Scientist: The target is the bacterial preprotein translocase subunit SecB.

Target sequence: MEKKREIQLQFRLKDVRLLQFVNLSNGWPEDDMQIGNQIQFNANTALRQVLCNMNVEYKKNDITQLIIGTQGVIEFSRESWSALYQLQGDQWVVPCGLACHLADITLGAARGMLSVKSEEAGLPRLILPLMDPRQIVRDNLRFPRQKPAPEMPLPPSAGNA

Starting minibinder: MKFDTKNIAKLKKQFRELAADPDIPWAETFQIQLDVMRSLDPKDRKEALALHKRLFREAVANF

Structure prediction before any mutation:
């Protein structure tokens, strides 16, 4: 950590979004299902938001059975957002510990959504196992004020600084 | 848009065209791609899913 944090950061869970859900199974397998979890963070710096995108995939024998993608939208107060800003690199830096906490919040939302969506899809009610986000989130998050231009046109999205 | 579930090359082009359409919300775009995969043979599904994952990852990285 670049400096010892001496203030409490103020943030809220602004929104939880279901980005994707699909059941690709031909009957839910009774045994050994592998679960993969991919986390991507992004920021809308104009809105003081960190977006935690969590994509969970169930596989059996390397064949995808179900995908659920969720997004946690975390909004920081103006003071907290300013405290994350660093002149070096002209960027906002979210400490790894805080990033793990944001991932944990998003994982909990994903667990709730999956339990409802799986049951609605006629599957056994699926509950995501407890996962340690420290095994997935290994570094501080860095969000520069300026981003490279996208490779392809994007649908309308929250503006990125 | 009607997706060609019997011609994987055309389907992949349709996935790219859908992802490029600025008038469709991006979450709707990618859910449509996943919904189409339920109608594919499992062998074609693997290829379509690989493209979907790449397009989704690229879109998410540019938020």
């Amino acid at each position: 950590m670049e400096k010892k944090r001496e203030i409490q950061l103020q943030f809220r869970l602004k929104d939880v979004r279901l980005l994707q859900f699909v059941n690709l199974s031909n009957g839910w397998p009774e045994d050994d299902m592998q679960i993969g979890n991919q986390i991507q963070f992004n920021a809308n710096t104009a809105l003081r938001q960190v977006l935690c995108n969590m994509n969970v995939e169930y596989k059996k024998n390397d064949i995808t059975q179900l995908i659920i993608g969720t997004q946690g939208v975390i909004e920081f107060s103006r003071e907290s957002w300013s405290a994350l800003y660093q002149l070096q690199g002209d960027q906002w830096v979210v400490p790894c510990g805080l990033a793990c906490h944001l991932a944990d919040i998003t994982l909990g939302a994903a667990r709730g959504m999956l339990s409802v969506k799986s049951e609605e899809a006629g599957l056994p009610r699926l509950i995501l196992p407890l996962m340690d986000p420290r095994q997935i989130v290994r570094d501080n998050l860095r969000f520069p004020r300026q981003k490279p231009a996208p490779e392809m046109p994007l649908p309308p999205s929250a503006g990125n600084a | 848009m009607k997706f060609d579930t019997k011609n994987i090359a055309k389907l992949k082009k349709q996935f790219r065209e859908l992802a490029a359409d600025p008038d469709i919300p991006w979450a709707e775009t990618f859910q449509i791609q996943l919904d189409v995969m339920r109608s594919l043979d499992p062998k074609d599904r693997k290829e379509a899913l690989a493209l979907h994952k790449r397009l989704f990852r690229e879109a998410v990285a540019n938020f």

Every verdict on binding comes from a predicted score, and the structures too are computed rather than measured.

What does A27L/D35T do to the binder?

Colleague: It ranks lower, so the starting design remains the parent, the best so far. In the binder's second helix, Ala27 grazes target Leu19 and Asp35 grazes target Phe21. With one side chain enlarged and the other stripped of its charge, no reliable binding pose emerges, and neither swap can be blamed alone.

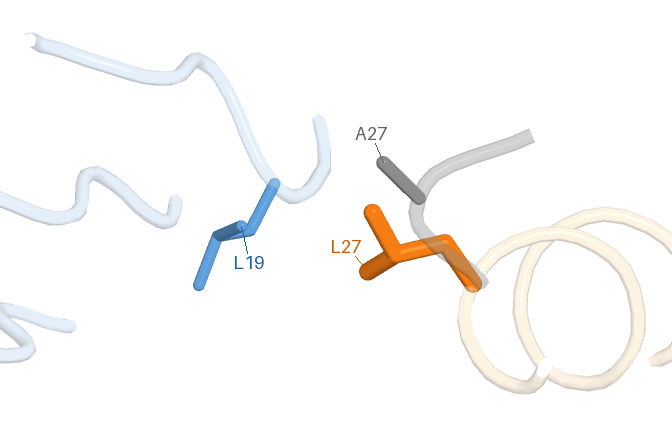
A27L beside target Leu19, with the old side chain gray, the new one orange and target residues blue. Here and below, any dashes link polar atoms that lie close in one sampled model; the text counts only contacts that most of the models share.

Scientist: What about A19Y, in the first helix?

Colleague: It is predicted to weaken binding. Binder Ala19 only brushes target Pro153, and the tyrosine variant cannot be placed with confidence. There may be too little room for an aromatic ring.

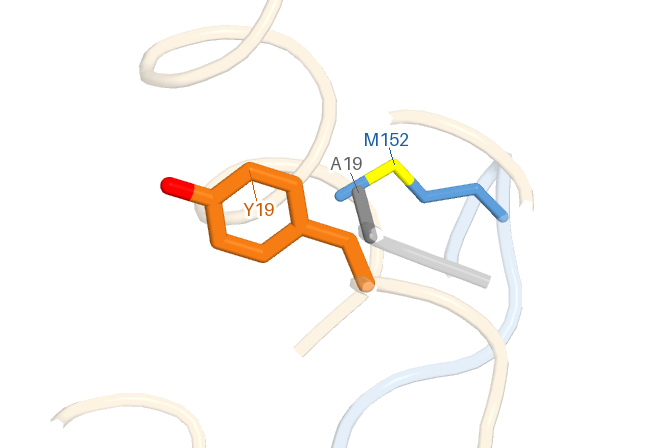
A19Y overlaid on the parent's pose, near target Met152.

Scientist: And N62M, at the end of the third helix?

Colleague: That is inferior by the score. Binder Asn62 lightly touches target Asn42, and with methionine the pose becomes uncertain. A polar side chain may suit that polar neighbor better, though the contact is thin evidence.

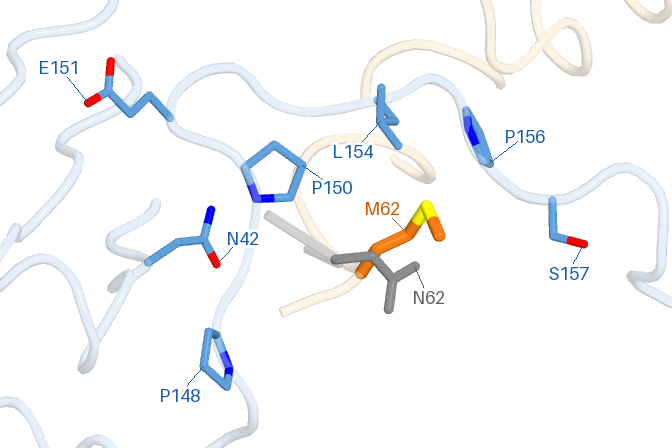
N62M with target Asn42 and nearby residues including Pro148 and Pro150.

Scientist: How does P22L fare?

Colleague: It ranks lower. Binder Pro22 sits in a loop without any lasting target contact, so contacts don't explain why the variant lacks a dependable pose. Proline restricts the backbone and may help position the helices.

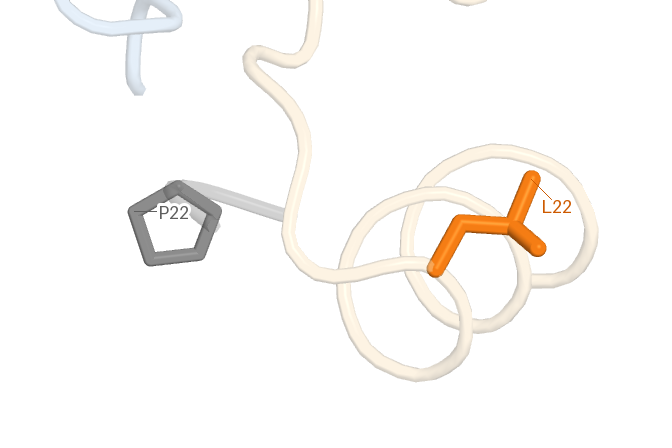
P22L overlaid on the parent's pose, with no target residue close enough to draw.

Scientist: What happens with M37L, in the second helix?

Colleague: It is expected to enhance affinity and becomes the parent. Both side chains only skim target Leu24, while the pose shifts and binder Val60 stops packing against target Gln40. Those contacts offer no clear explanation, although the less flexible leucine may steady the binder.

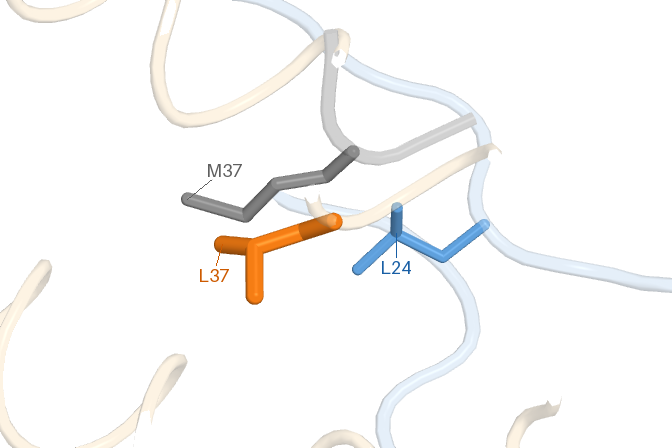
M37L beside target Leu24.

Scientist: And L37W at that same position?

Colleague: It ranks far lower, so Leu37 stays. The light touch on target Leu24 gives way to an uncertain pose. Since methionine and leucine both fit, tryptophan's double ring is plausibly too bulky.

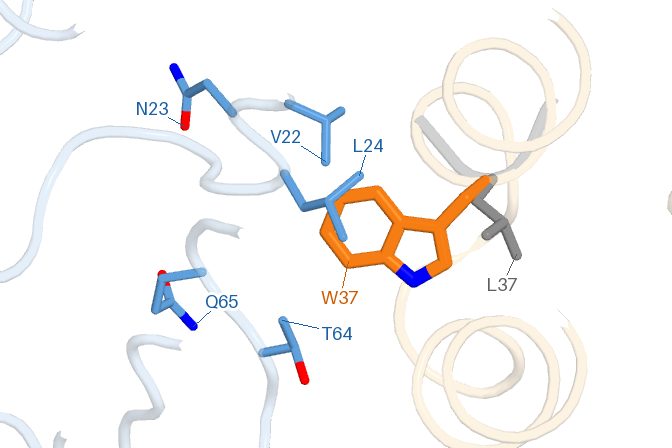
L37W overlaid on the parent's pose, near target Val22, Asn23, Leu24, Thr64 and Gln65.

Scientist: What comes of L34M/L49R?

Colleague: Predicted binding weakens sharply. In the parent, Leu34 on the second helix rests against target Gln20 and Val22, and Leu49 on the third meets target Thr64. The variant has no trustworthy pose. Putting a charge into a packed site could be costly, but this round cannot separate the swaps.

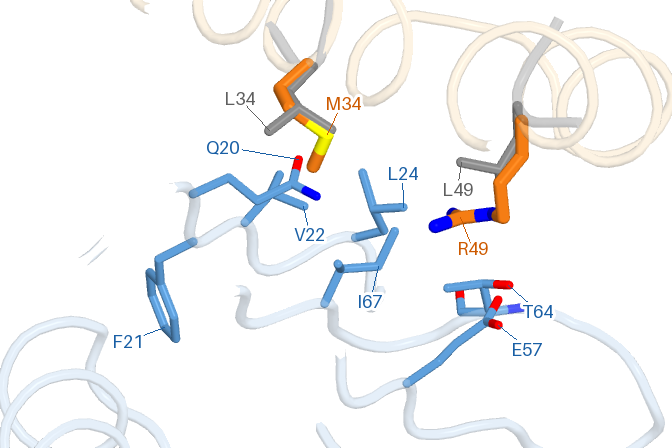
L34M/L49R overlaid on the parent's pose, with target residues including Gln20, Val22 and Thr64.

Scientist: How about L34Q/H52T?

Colleague: That pair is far inferior by the score. Glutamine puts a polar group where binder Leu34 meets target Val22, and threonine may be too short to keep the hydrogen bond from binder His52, on the third helix, to target Gln20. Either could matter, and the new pose is too uncertain to tell.

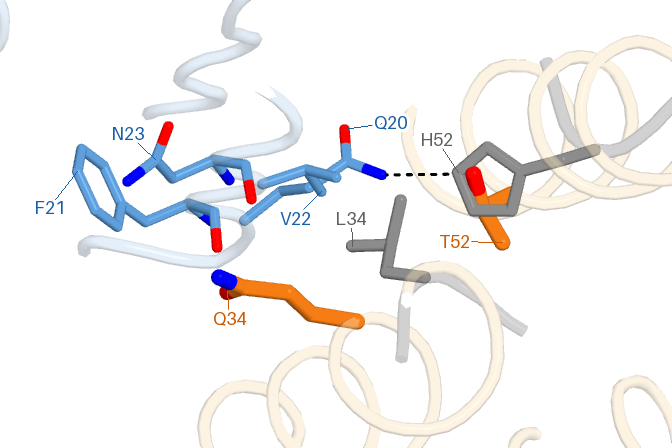
L34Q/H52T with target Gln20, Phe21, Val22 and Asn23.

Scientist: What does W26M/F63Q give?

Colleague: It ranks far higher, and both swaps enter the parent. On the binder's second helix, Trp26 packs against target Leu19, which Met26 only grazes. At the binder's tail, Phe63 leans on target Gln71 and has a backbone hydrogen bond with target Asn42, whereas Gln63 hydrogen-bonds to Gln71 and packs against target Leu51. The pose shifts, and binder Val60 regains target Gln40. Pairing two amides is a plausible benefit, but the credit belongs to the swaps jointly.

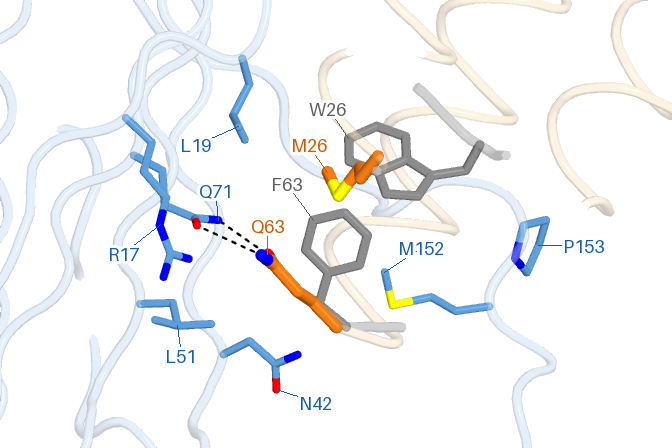
W26M/F63Q with target residues including Leu19, Asn42, Leu51 and Gln71.

Scientist: And R38K, in the second helix?

Colleague: It is predicted to strengthen binding and is carried forward. Lysine keeps arginine's positive charge and its packing against target Val22 and Leu24. It also donates a hydrogen bond to the backbone of target Asn23, which probably accounts for the gain.

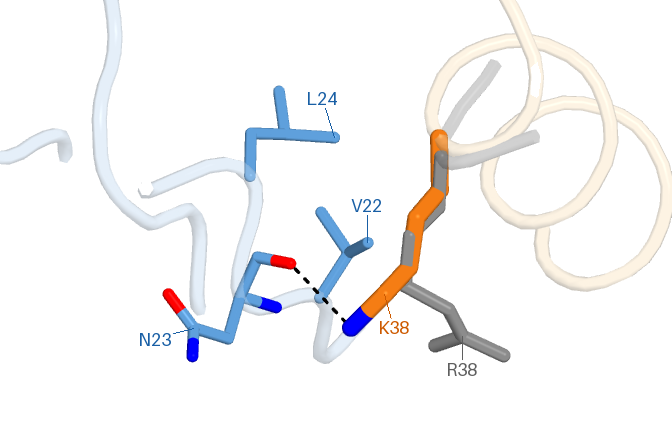
R38K with target Val22, Asn23 and Leu24.

Scientist: Where does A27L/F56Q rank?

Colleague: Far lower than the parent. Binder position 27 packs against target Leu19 either way. On the third helix, binder Phe56 spans target Leu19, Gln20, Asn53 and Asn55, while glutamine packs only against Gln20 and hydrogen-bonds to Asn55. Binder Phe30 picks up Leu19, but binder Gln31, Lys38 and Ala61 lose their hydrogen bonds to target Phe21, Asn23 and Asn42, respectively. Losing the broad ring may hurt, though A27L could contribute.

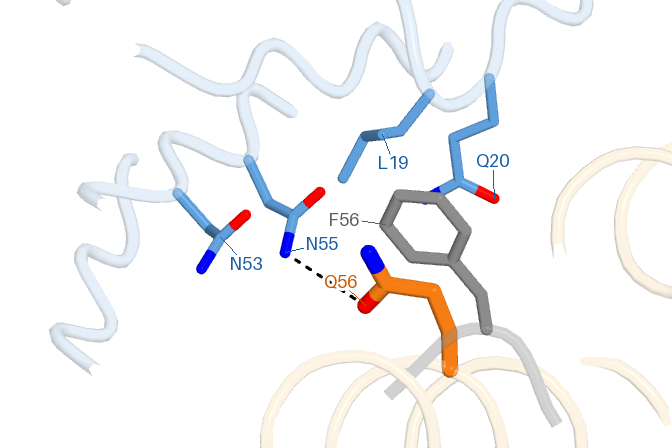
F56Q with target Leu19, Gln20, Asn53 and Asn55.

Scientist: What is the effect of R45L, in the third helix?

Colleague: It is expected to reduce affinity greatly. Binder Arg45 lies against target Leu24 and hydrogen-bonds to its backbone. Leucine, shorter and without a side-chain donor, keeps no stable contact, and the bond from binder Lys38 to target Asn23 also disappears. Arginine seems to anchor this region.

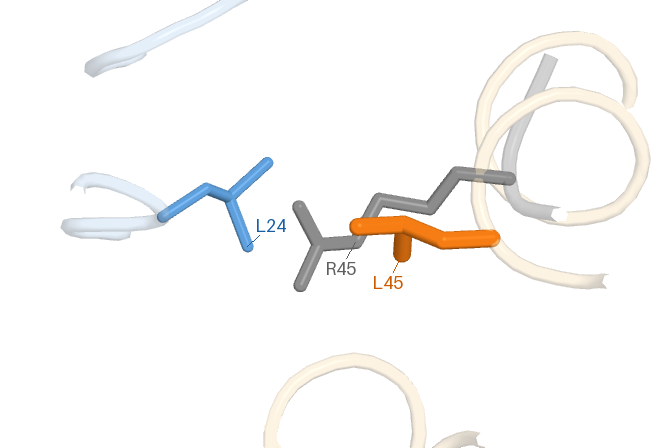
R45L beside target Leu24.

Scientist: And F56Q/A61L, both in that helix?

Colleague: By the score, it is far inferior. It removes the binder's Phe56 ring and enlarges Ala61, which has backbone hydrogen bonds with target Asn42 and Lys147. No convincing pose results. F56Q is common to two large drops, which is suggestive, but neither isolates it.

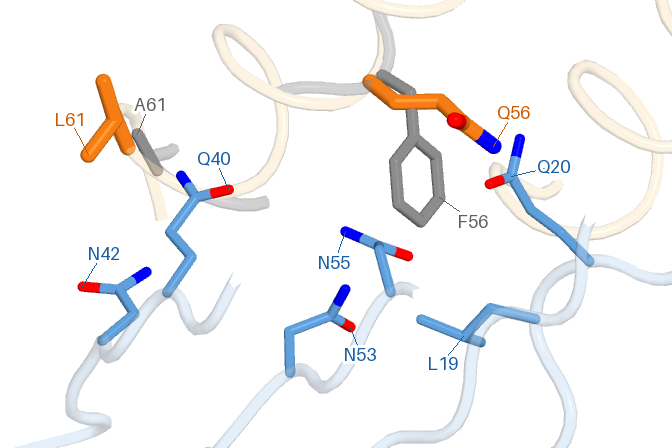
F56Q/A61L overlaid on the parent's pose, with target residues including Leu19, Gln20 and Asn42.

Scientist: How does Q63V compare with the parent?

Colleague: It ranks far lower. Valine still packs against target Leu51, but the hydrogen bond to target Gln71 and the backbone bond with target Asn42 are gone. Binder Met26 gains packing with target Leu19, while binder Phe56 loses target Asn53. This single swap suggests that the tail benefits from glutamine's reach and polar tip.

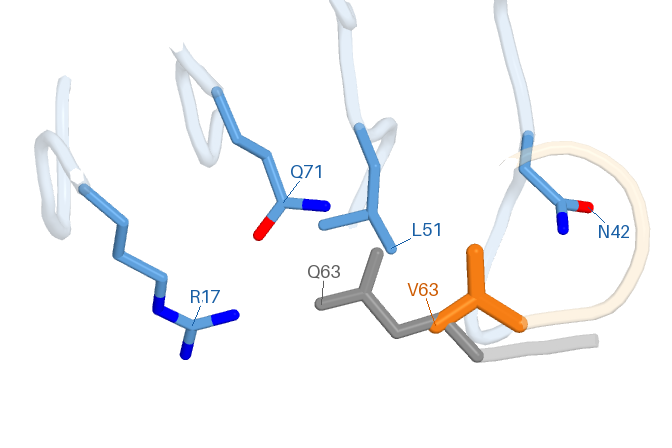
Q63V with target Arg17, Asn42, Leu51 and Gln71.

Scientist: What about L34A?

Colleague: It is superior by the score and becomes the parent. Alanine keeps leucine's contact with target Val22 and gives up target Gln20. Elsewhere, binder Met26 and Leu49 gain packing with target Leu19 and Leu24, respectively, and binder Lys53 hydrogen-bonds to target Thr64. In exchange, binder Gln31 loses its bond to target Phe21, and binder Lys38 and Phe56 come away from target Val22 and Asn53. A small, helix-favoring residue may let the helices settle better, something the larger methionine and glutamine would not offer.

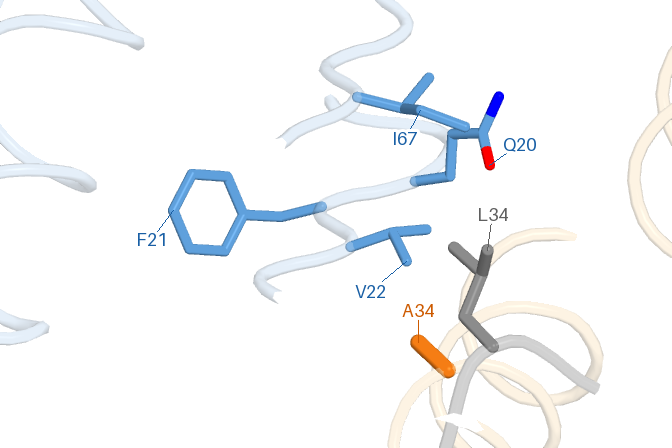
L34A with target Gln20, Phe21, Val22 and Ile67.

Scientist: What does the round with L37W/V60Q show?

Colleague: A large reduction in expected affinity. Binder Leu37 just brushes target Val22 and Leu24, while Val60, on the third helix, packs against target Gln40 and Asn53 and has a backbone bond with target Asn42. The variant cannot be reliably placed. L37W already ranks far lower alone in an earlier parent, so this says little about V60Q.

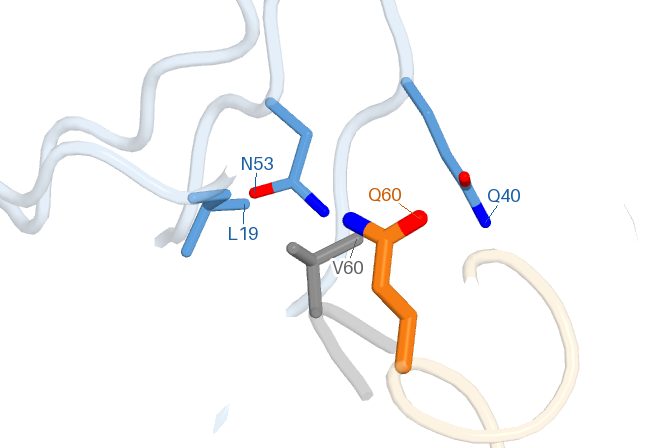
V60Q with target Leu19, Gln40 and Asn53.

Scientist: And K38F?

Colleague: It is predicted to weaken binding substantially. Phenylalanine cannot make lysine's hydrogen bond to the backbone of target Asn23, and instead meets target Ser82 in a shifted pose. Binder Lys53 loses its bond to target Thr64, and binder Val60 and Ala61 lose theirs to target Asn42. The position appears to prefer a flexible, positively charged donor.

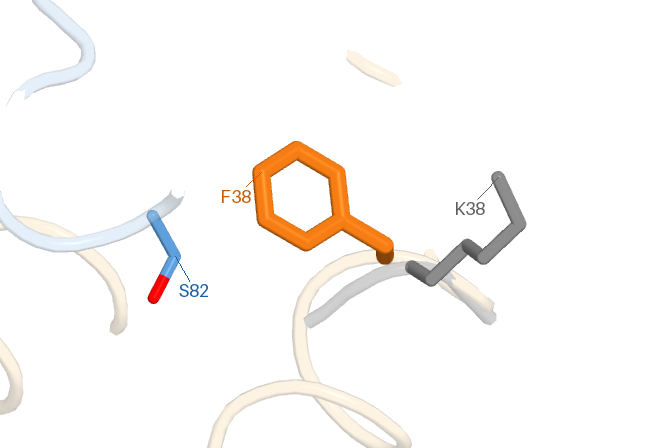
K38F near target Ser82, with the parent overlaid on the new pose.

Scientist: How does F56Y/A61L do?

Colleague: It ranks about level, so the parent is unchanged. Tyrosine packs against target Leu19 and Gln20 just as phenylalanine does. Binder Leu61 keeps the backbone bond with target Asn42 and adds packing against target Gln40. Set beside F56Q/A61L, albeit in a different parent, this suggests that the aromatic ring at 56 matters.

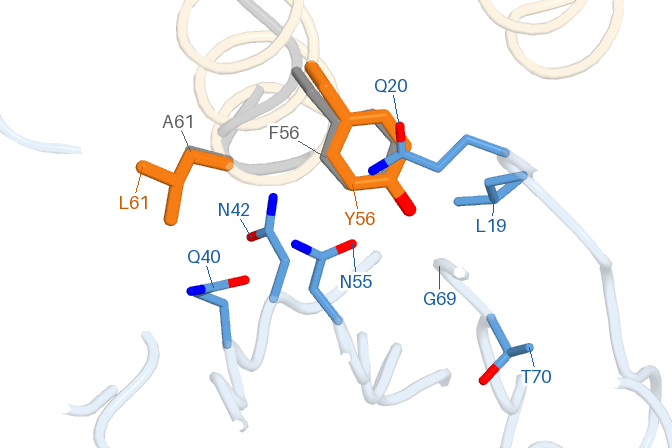
F56Y/A61L with target residues including Leu19, Gln20, Gln40 and Asn42.

Scientist: Which design is best overall?

Colleague: The one carrying W26M/L34A/M37L/R38K/F63Q. It ranks far higher than the start, and its interface is predicted with confidence.

Its sequence: MKFDTKNIAKLKKQFRELAADPDIPMAETFQIQADVLKSLDPKDRKEALALHKRLFREAVANQ

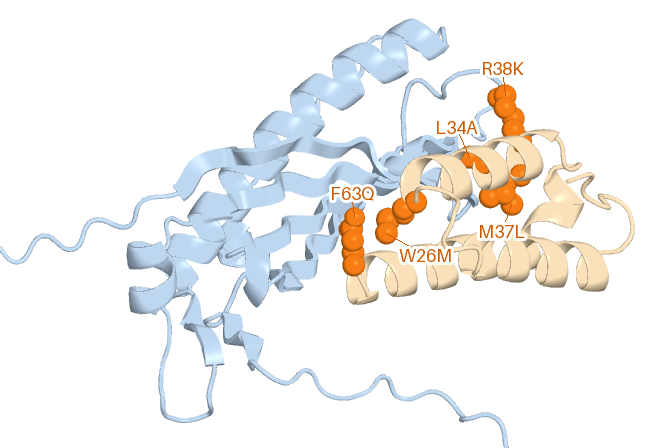
The whole final complex, with the target pale blue, the binder pale orange and side chains that differ from the start as orange spheres.

Scientist: So what does SecB want from a binder?

Colleague: The predictions favor helices lying against the target's strands, held by both packing and hydrogen bonds. At one end, they favor long donors that reach the target's backbone: binder Lys38 to target Asn23, and binder Arg45 to target Leu24. At the other, they favor binder Gln63 bonding to target Gln71, with binder Val60 and Ala61 making backbone bonds with target Asn42. Between these, an aromatic ring at binder position 56 covers target Leu19 and Gln20.

On the binder's second helix, modest side chains rank best, with alanine at 34 and leucine at 37, while Met26 and Ala27 meet target Leu19. The best model also keeps binder Leu49 against target Leu24 and Thr64, binder His52 bonded to target Gln20, and binder Lys53 in a salt bridge with target Glu57, though no single swap tests those three.

The predictions disfavor tryptophan at binder position 37, hydrophobic replacements for the donors at 38, 45 and 63, and probably loss of the ring at 56. Even positions with little target contact deserve care, since A19Y, P22L and N62M each rank lower.